# Fitting a minibinder to a hydrophobic patch with a charged rim

This site asks a binder to cover exposed phenylalanine and methionine side chains while finding partners for the mostly acidic residues around them. The target is a protein adenylyltransferase from Methanomicrobia, possibly a single domain of it, and the binder is a helical protein of 75 residues. Every structure and binding effect here is computed rather than measured.

Target sequence: MDVLAIVKKNKTFLKERFGVKKIGVFGSMVRGEANEESDVDVLVEFENTKKSFDNFMELSFFLEDLFAKKVDLITTSGLDKYVRPYVEREVVWCEK

Starting binder: PSEAEVRFSMVRRFLRRNKGEGAVETFNRLLRRADSEEQAARRGLHVIYALSDLHPEDEELKRAKRAFDEYAASR

This is the structural model for those sequences.
């Protein structure tokens, strides 16, 4: 499964439905360590006016259905300072 | 109770006070979709991060976030 390709194909919908400004993948999927049971680690930046609990939760459920895999969703603005260096070092942003 | 359960309770209390029981049920659904206790704990933490960003002055969320920050720094 190519999760970055799937995200890229859905980028316009993600922006229009959820206000996604930037979205990327990190963790095992980008390190080449993933298998069929691996979770998808997703980093997202919402447009300011679309930052909400409901939007975060609905996006989490949508991505799980879209990938047919478990998803761990984290926001860029909520990313903790101790975790941020690790995530930012490896995240692959979906362009366009 | 475990640290994860403490965090779940804090999230539920915050959501009940600020958004209502529907939000609590949505959070519970996210936890139930987890395939392990470890994944459920990570999801609870990621929700705390998201809520802390939305509500930077809430003292309970700040305390919950700070406890994890100290643990992560020691790793």
């Amino acid at each position: 499964m190519d999760v970055l390709a799937i995200v890229k194909k859905n980028k316009t919908f993600l922006k229009e439905r959820f206000g996604v400004k930037k979205i990327g993948v990190f963790g095992s999927m980008v390190r080449g360590e993933a298998n069929e049971e691996s979770d998808v680690d997703v980093l997202v930046e919402f447009e300011n006016t679309k930052k909400s609990f409901d939007n975060f939760m609905e996006l989490s459920f949508f991505l799980e259905d879209l990938f047919a895999k478990k998803v761990d969703l984290i926001t860029t603005s909520g990313l903790d300072k101790y975790v941020r260096p690790y995530v930012e070092r490896e995240v692959v942003w979906c362009e366009k | 109770p475990s640290e994860a359960e403490v965090r779940f309770s804090m999230v539920r209390r915050f959501l009940r006070r600020n958004k209502g029981e529907g939000a609590v049920e949505t959070f519970n659904r996210l936890l139930r979709r987890a395939d392990s206790e470890e994944q459920a704990a990570r999801r609870g933490l990621h929700v705390i991060y998201a809520l802390s960003d939305l509500h930077p002055e809430d003292e309970e969320l700040k305390r919950a976030k700070r406890a994890f920050d100290e643990y992560a720094a020691s790793r």

Binder helices 1 and 2 cover target F53, M57 and F61. Helix 3 runs from the target's acidic rim to its K51 loop, and helix 4 reaches target D80. Each trial mutates the parent sequence, meaning the best design so far, and only an improvement replaces it.

## The central helices

Trial 1 is R29W/H46F, and the variant is predicted to be a far worse binder than the parent sequence. Binder R29 originally rests on target F61, and H46 lies against target D72 and I74. The variant cannot be placed reliably on the target, so there are no new contacts to inspect, and either aromatic substitution could be responsible.

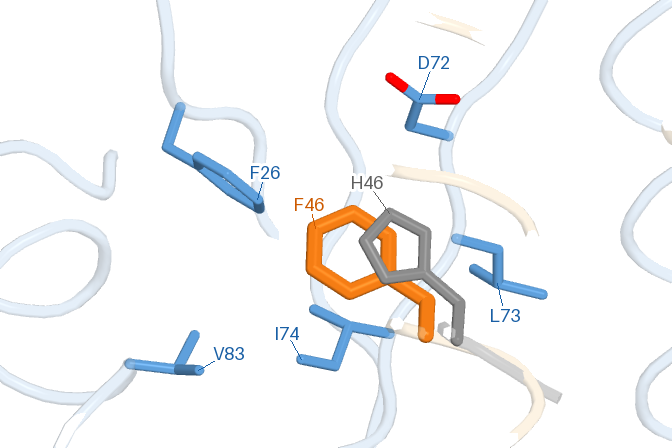
H46F beside target D72, L73 and I74, with the old side chain in gray, the new one in orange and target residues in blue. Only one of the repeated predictions is pictured each time, with dashes for its possible hydrogen bonds; some don't hold up in repeat predictions, and the text doesn't count them.

For trial 2, A50L, the prediction is improved binding. Both side chains touch target F56 from helix 3, but leucine probably fills the space beside the ring more completely. Nearby, binder H46 trades its contact with target D72 for a hydrogen bond to the backbone of target L73. A50L joins the parent sequence.

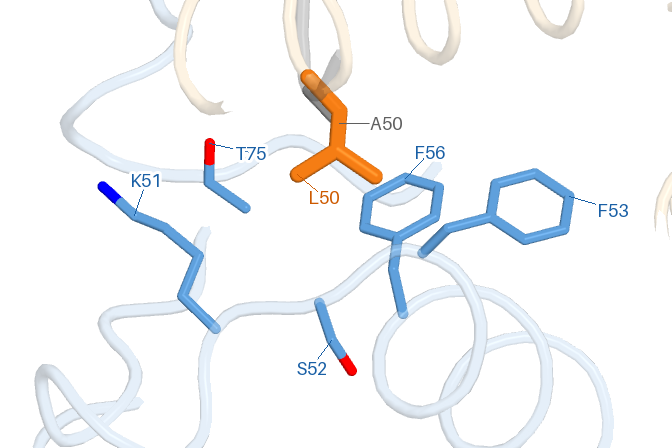
A50L among target K51, F53, F56 and T75.

With R29W/L51Y in trial 3, the binder is expected to hold the target far less firmly. In the parent sequence, R29 meets target F61 and L51 meets target F53, while the variant has no trustworthy bound model. Both pairs containing R29W have fared badly, which makes the tryptophan a suspect without clearing either partner.

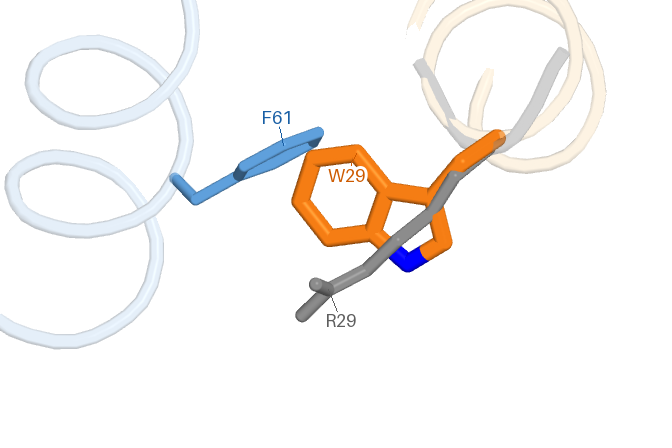
R29W near target F61, with the variant laid onto the earlier design's pose.

The computed call for R42K, trial 4, is that binding is about flat. Binder R42 forms salt bridges with target D39 and D72, whereas lysine pairs with target D41 and D72, and binder D35 loses its contact with target K70. This acidic cluster seems able to use either positive side chain. The parent sequence keeps arginine.

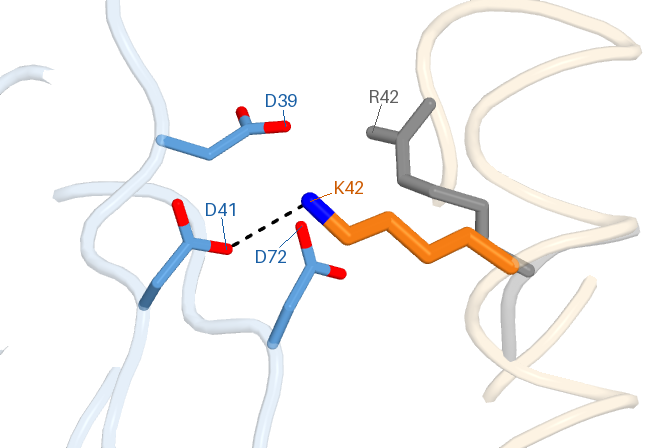
R42K with target D39, D41 and D72.

When trial 5 introduces R33W/L50R, predicted binding is greatly weakened. Binder R33 normally lies on target F61 and pairs with target E64 and D65, while L50 touches target F56. No dependable pose emerges for the variant. Removing a well-paired charge and putting a charge into a hydrophobic spot are both plausible costs, but this trial cannot separate them.

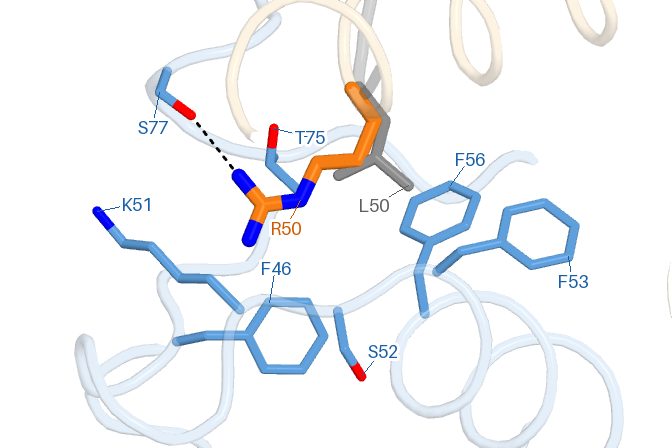
L50R among target K51, F53, F56 and T75.

In trial 6, L30F produces roughly equivalent modelled binding. Binder L30 covers target M57 and F61, and phenylalanine keeps both while also reaching target S60. Binder H46 returns to target D72 and gives up its hydrogen bond to target L73. There appears to be room for a ring but no net reward, so leucine stays.

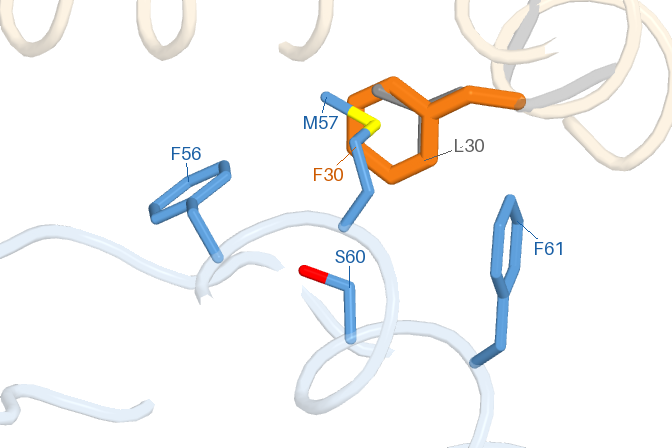
L30F against target M57, S60 and F61.

## The polar contacts and the exposed phenylalanines

The D53L variant of trial 7 is predicted to be a much worse binder than the parent sequence. Binder D53, on helix 3, makes a salt bridge with target K51 and a hydrogen bond with target S77. Leucine still touches that serine but can make neither polar interaction, and binder A23 also loses contact with target F53. The carboxylate is very likely what this position contributes.

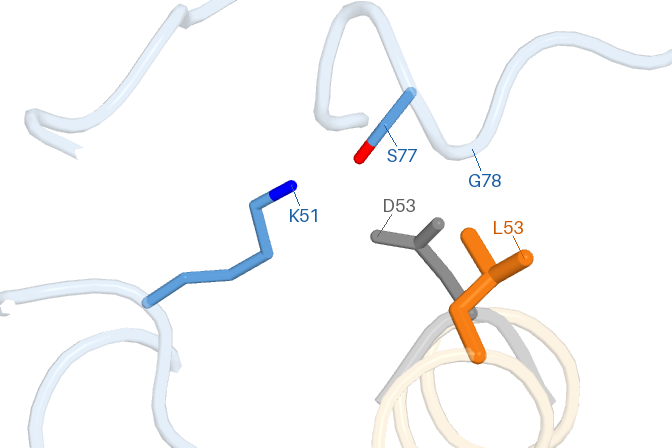
D53L beside target K51, S77 and G78.

For L15M/R43A in trial 8, the prediction is sharply weakened binding. Methionine preserves the contact of binder position 15 with target F53. Alanine, however, loses R43's salt bridge to target E64 and its hydrogen bond to the backbone of target V71. Binder K19 also stops pairing with target D54 and binder T26 leaves target F61, although H46 gains a hydrogen bond to target D72. R43A looks the likelier cause, but it is not tested alone.

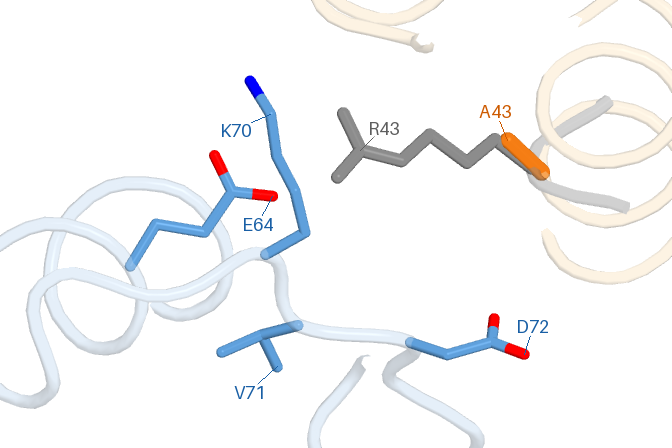
R43A with target E64, K70, V71 and D72.

With R29L in trial 9, the binder is expected to hold the target about as firmly. Leucine lies on target F61 as arginine does, and binder Y49 picks up a hydrogen bond to target D80. Arginine probably serves here through the hydrocarbon part of its side chain, which leucine can imitate. The mutation is not kept.

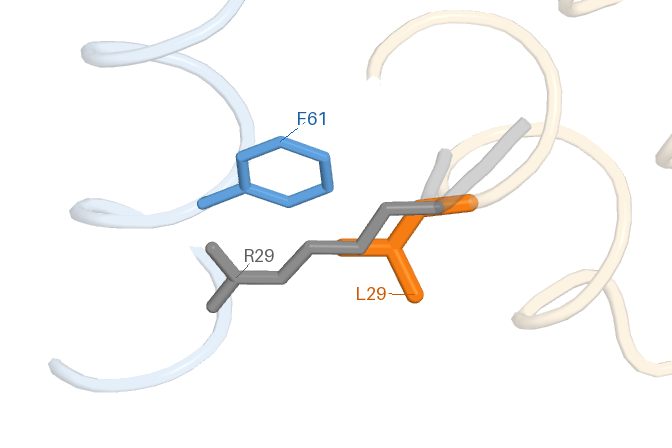
R29L next to target F61.

The computed call for trial 10, L15D, is that binding is far down. Binder L15 sits against target F53 from helix 1, and the aspartate variant yields no reliable complex. A carboxylate is costly to take out of water and gets little back from a phenyl ring. It might also disturb the binder's own helix packing.

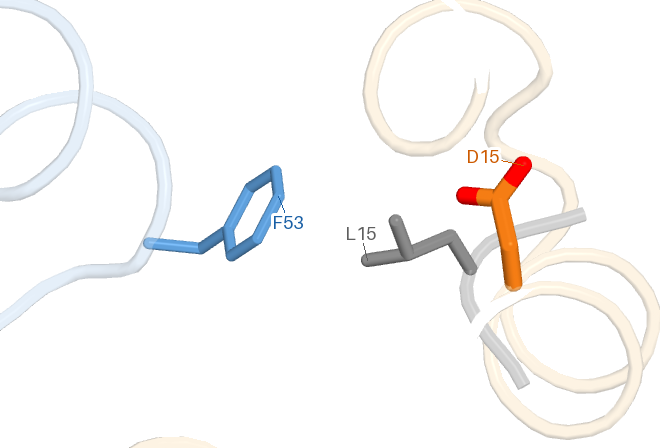
L15D next to target F53.

## Helix 4 and the far end of helix 3

When H46R/A72F is introduced in trial 11, predicted binding is left essentially unchanged. Arginine keeps the contact of binder H46 with target I74 but lacks its hydrogen bond to the target L73 backbone. Binder R43 loses its bond to target V71, while binder D35 is no longer close to the like charge of target D39. Binder position 72, on helix 4, has no steady target contact as either residue. Neither mutation is adopted here.

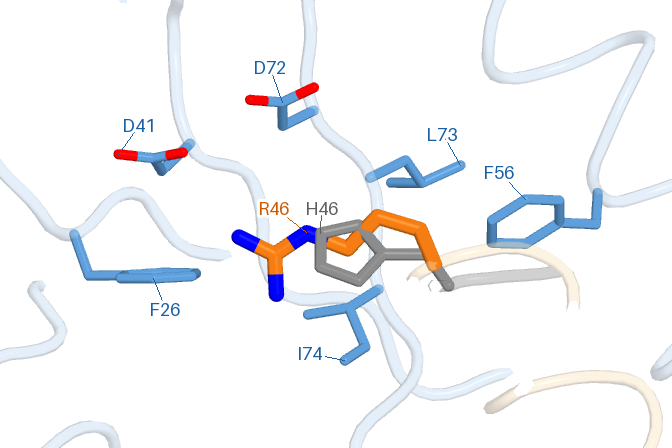
H46R among target D41, D72, L73 and I74.

In trial 12, D69M/A72F produces tighter modelled binding than the parent sequence. Binder D69 puts a negative charge near target D80, and methionine replaces it with a neutral side chain that rests against that residue. Binder L50 also gains a contact with target K51. Since binder F72 still makes no lasting contact, relief of repulsion by D69M is the more natural reading, though the pair shares the credit. Both are carried forward.

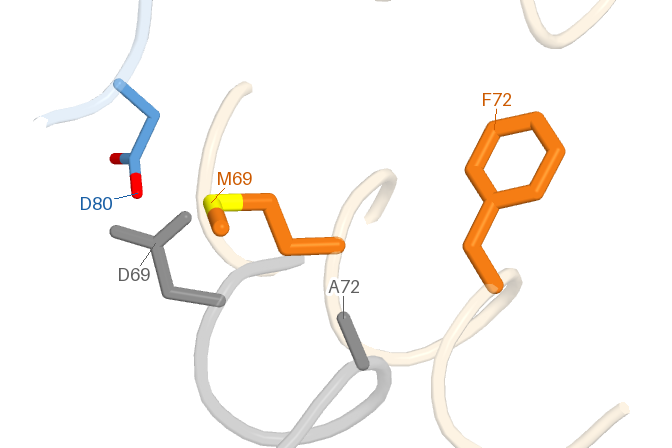
D69M/A72F with target D80, the old binder laid onto the new pose.

Trial 13's R29A/L54F variant is predicted to be a worse binder than the parent sequence. Alanine only grazes target F61, where arginine makes a fuller contact. Phenylalanine meets target K51 and S52 just as binder L54 does, but binder L51 leaves target F53 and K19 loses its salt bridge to target D54. Reduced coverage at one position, extra bulk at the other, or both could explain the drop.

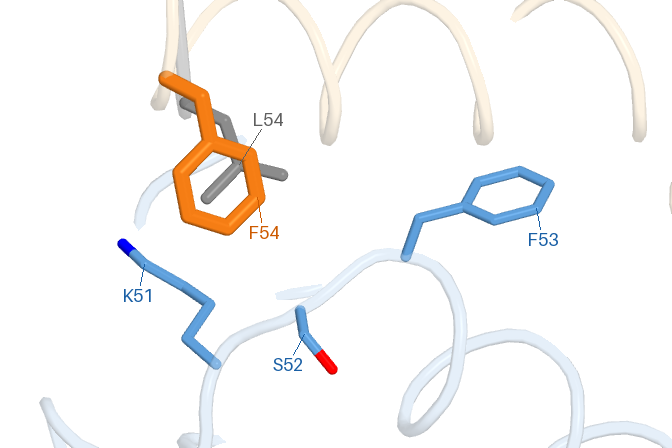
L54F beside target K51, S52 and F53.

For L50A/M69D in trial 14, the prediction is weakened binding. Both positions return to their starting residues. Alanine keeps the contact with target F56 but no longer reaches target K51, and aspartate loses methionine's contact with target D80. The salt bridge from binder K19 to target D54 also goes. This supports keeping L50 and M69 together, although binder D69 makes no steady contact in this model, so repulsion may be only part of the story.

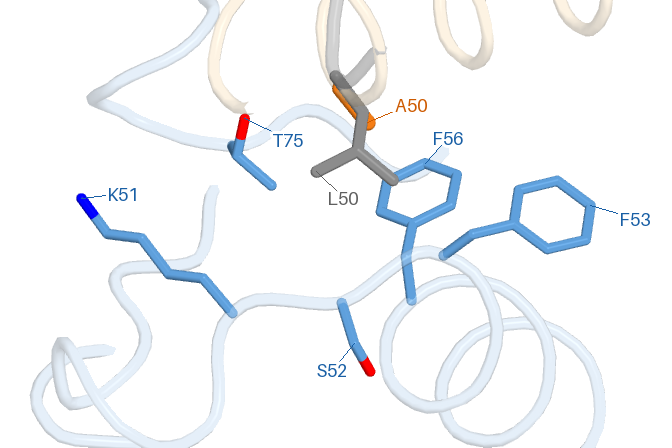
L50A among target K51, F53, F56 and T75.

With A23I/D53L in trial 15, the binder is expected to hold the target much less firmly. In the parent sequence, A23 on helix 2 touches target F53, and D53 bonds to target K51 and S77. The variant's placement is too uncertain to interpret. D53L alone is heavily penalized in trial 7, so this result says little about isoleucine.

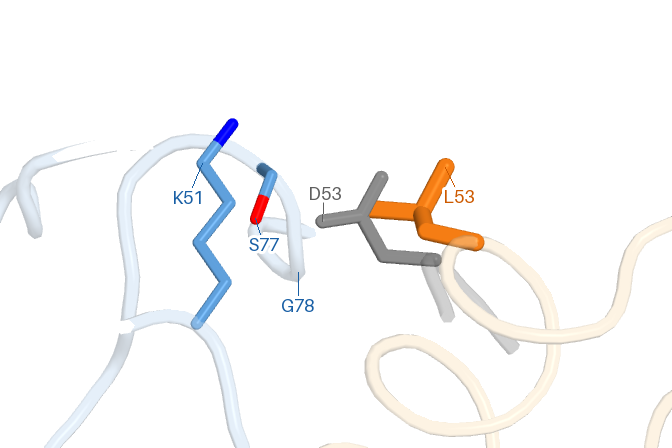
D53L with target K51, S77 and G78.

## Helix 2 and the loop that follows it

The computed call for D35E, trial 16, is that binding is essentially flat. Binder D35 sits in a loop, touching target K70 and lying near the like charge of target D39. Glutamate keeps the lysine contact and avoids the close approach to the aspartate, which apparently gains little by itself. The parent sequence is unchanged.

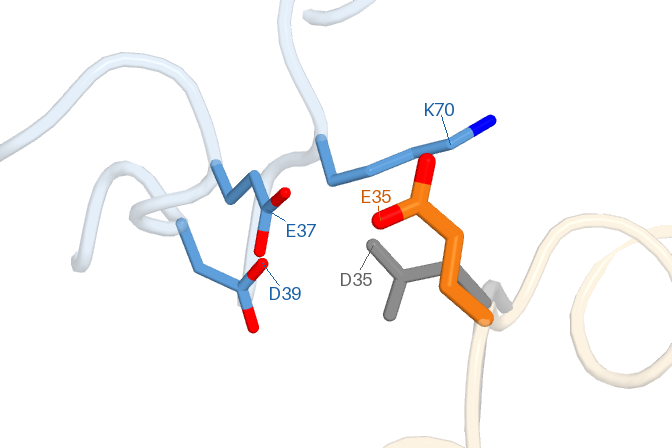
D35E near target E37, D39 and K70.

When trial 17 introduces F14W/D35G, predicted binding is improved. Glycine removes the loop's negative charge at this position and only brushes target K70, while binder position 14 has no steady target contact before or after.

The polar network also rearranges. Target D39 now pairs with binder R43 instead of R42, and binder Q39 touches it without their former hydrogen bond. Binder H46 gains a hydrogen bond to target D72. Glycine may let the loop settle differently, or tryptophan may alter packing within the binder, and the contacts do not decide between them. Both mutations are kept.

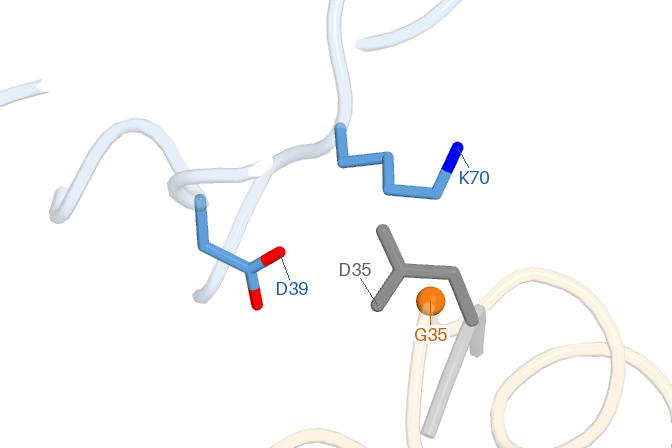
D35G near target D39 and K70.

In trial 18, R29L produces modelled binding about equivalent to that of the updated parent sequence. Either side chain lies against target F61, as in trial 9, again suggesting that this contact does not need a charge. Arginine stays.

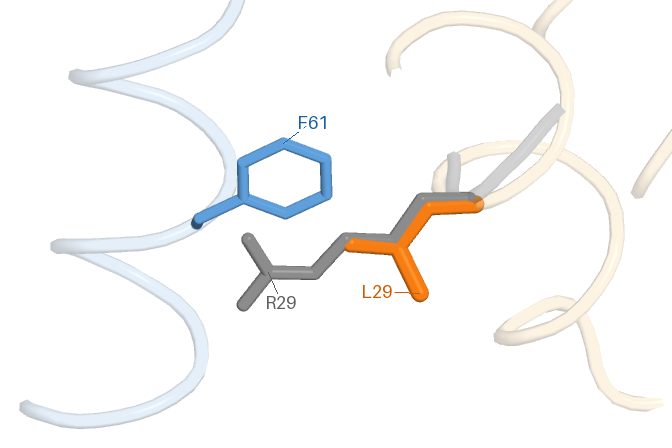
R29L against target F61.

## The interface as a whole

The best design is the trial 17 variant, which carries F14W/D35G/A50L/D69M/A72F and is predicted to bind far better than the start.

Final binder: PSEAEVRFSMVRRWLRRNKGEGAVETFNRLLRRAGSEEQAARRGLHVIYLLSDLHPEDEELKRAKRAFMEYFASR

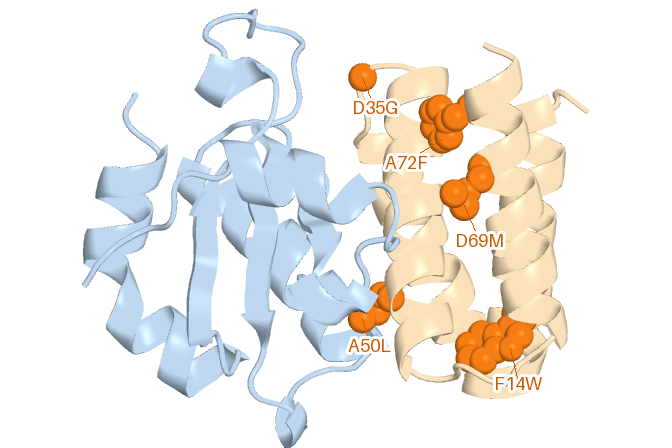
The final complex, with the target in pale blue, the binder in pale orange and side chains that differ from the start as orange spheres.

The predictions favor nonpolar coverage of the target's hydrophobic patch. Binder L15, A23, V47 and L51 surround target F53, binder T26 and L30 cover target M57 and F61, and binder position 50 does better against target F56 with leucine than with alanine. There is some freedom at binder position 29, which accepts arginine or leucine, and at position 30, which accepts leucine or phenylalanine.

Around that patch, they favor complementary charges. The clearest case is binder D53, facing target K51 and S77. Binder R33 and R43 engage the acidic rim at target D39, E64 and D65 and look worth keeping, although each is replaced only alongside another mutation. Near target D39 and D80, the preferred design has uncharged residues at binder positions 35 and 69, each introduced together with an aromatic residue that makes no steady target contact.

The predictions argue most directly against an aspartate at binder position 15 and against trading the carboxylate at binder position 53 for leucine. Large aromatics at binder positions 29, 33, 46, 51 and 54 also deserve caution, though that evidence comes entirely from paired mutations.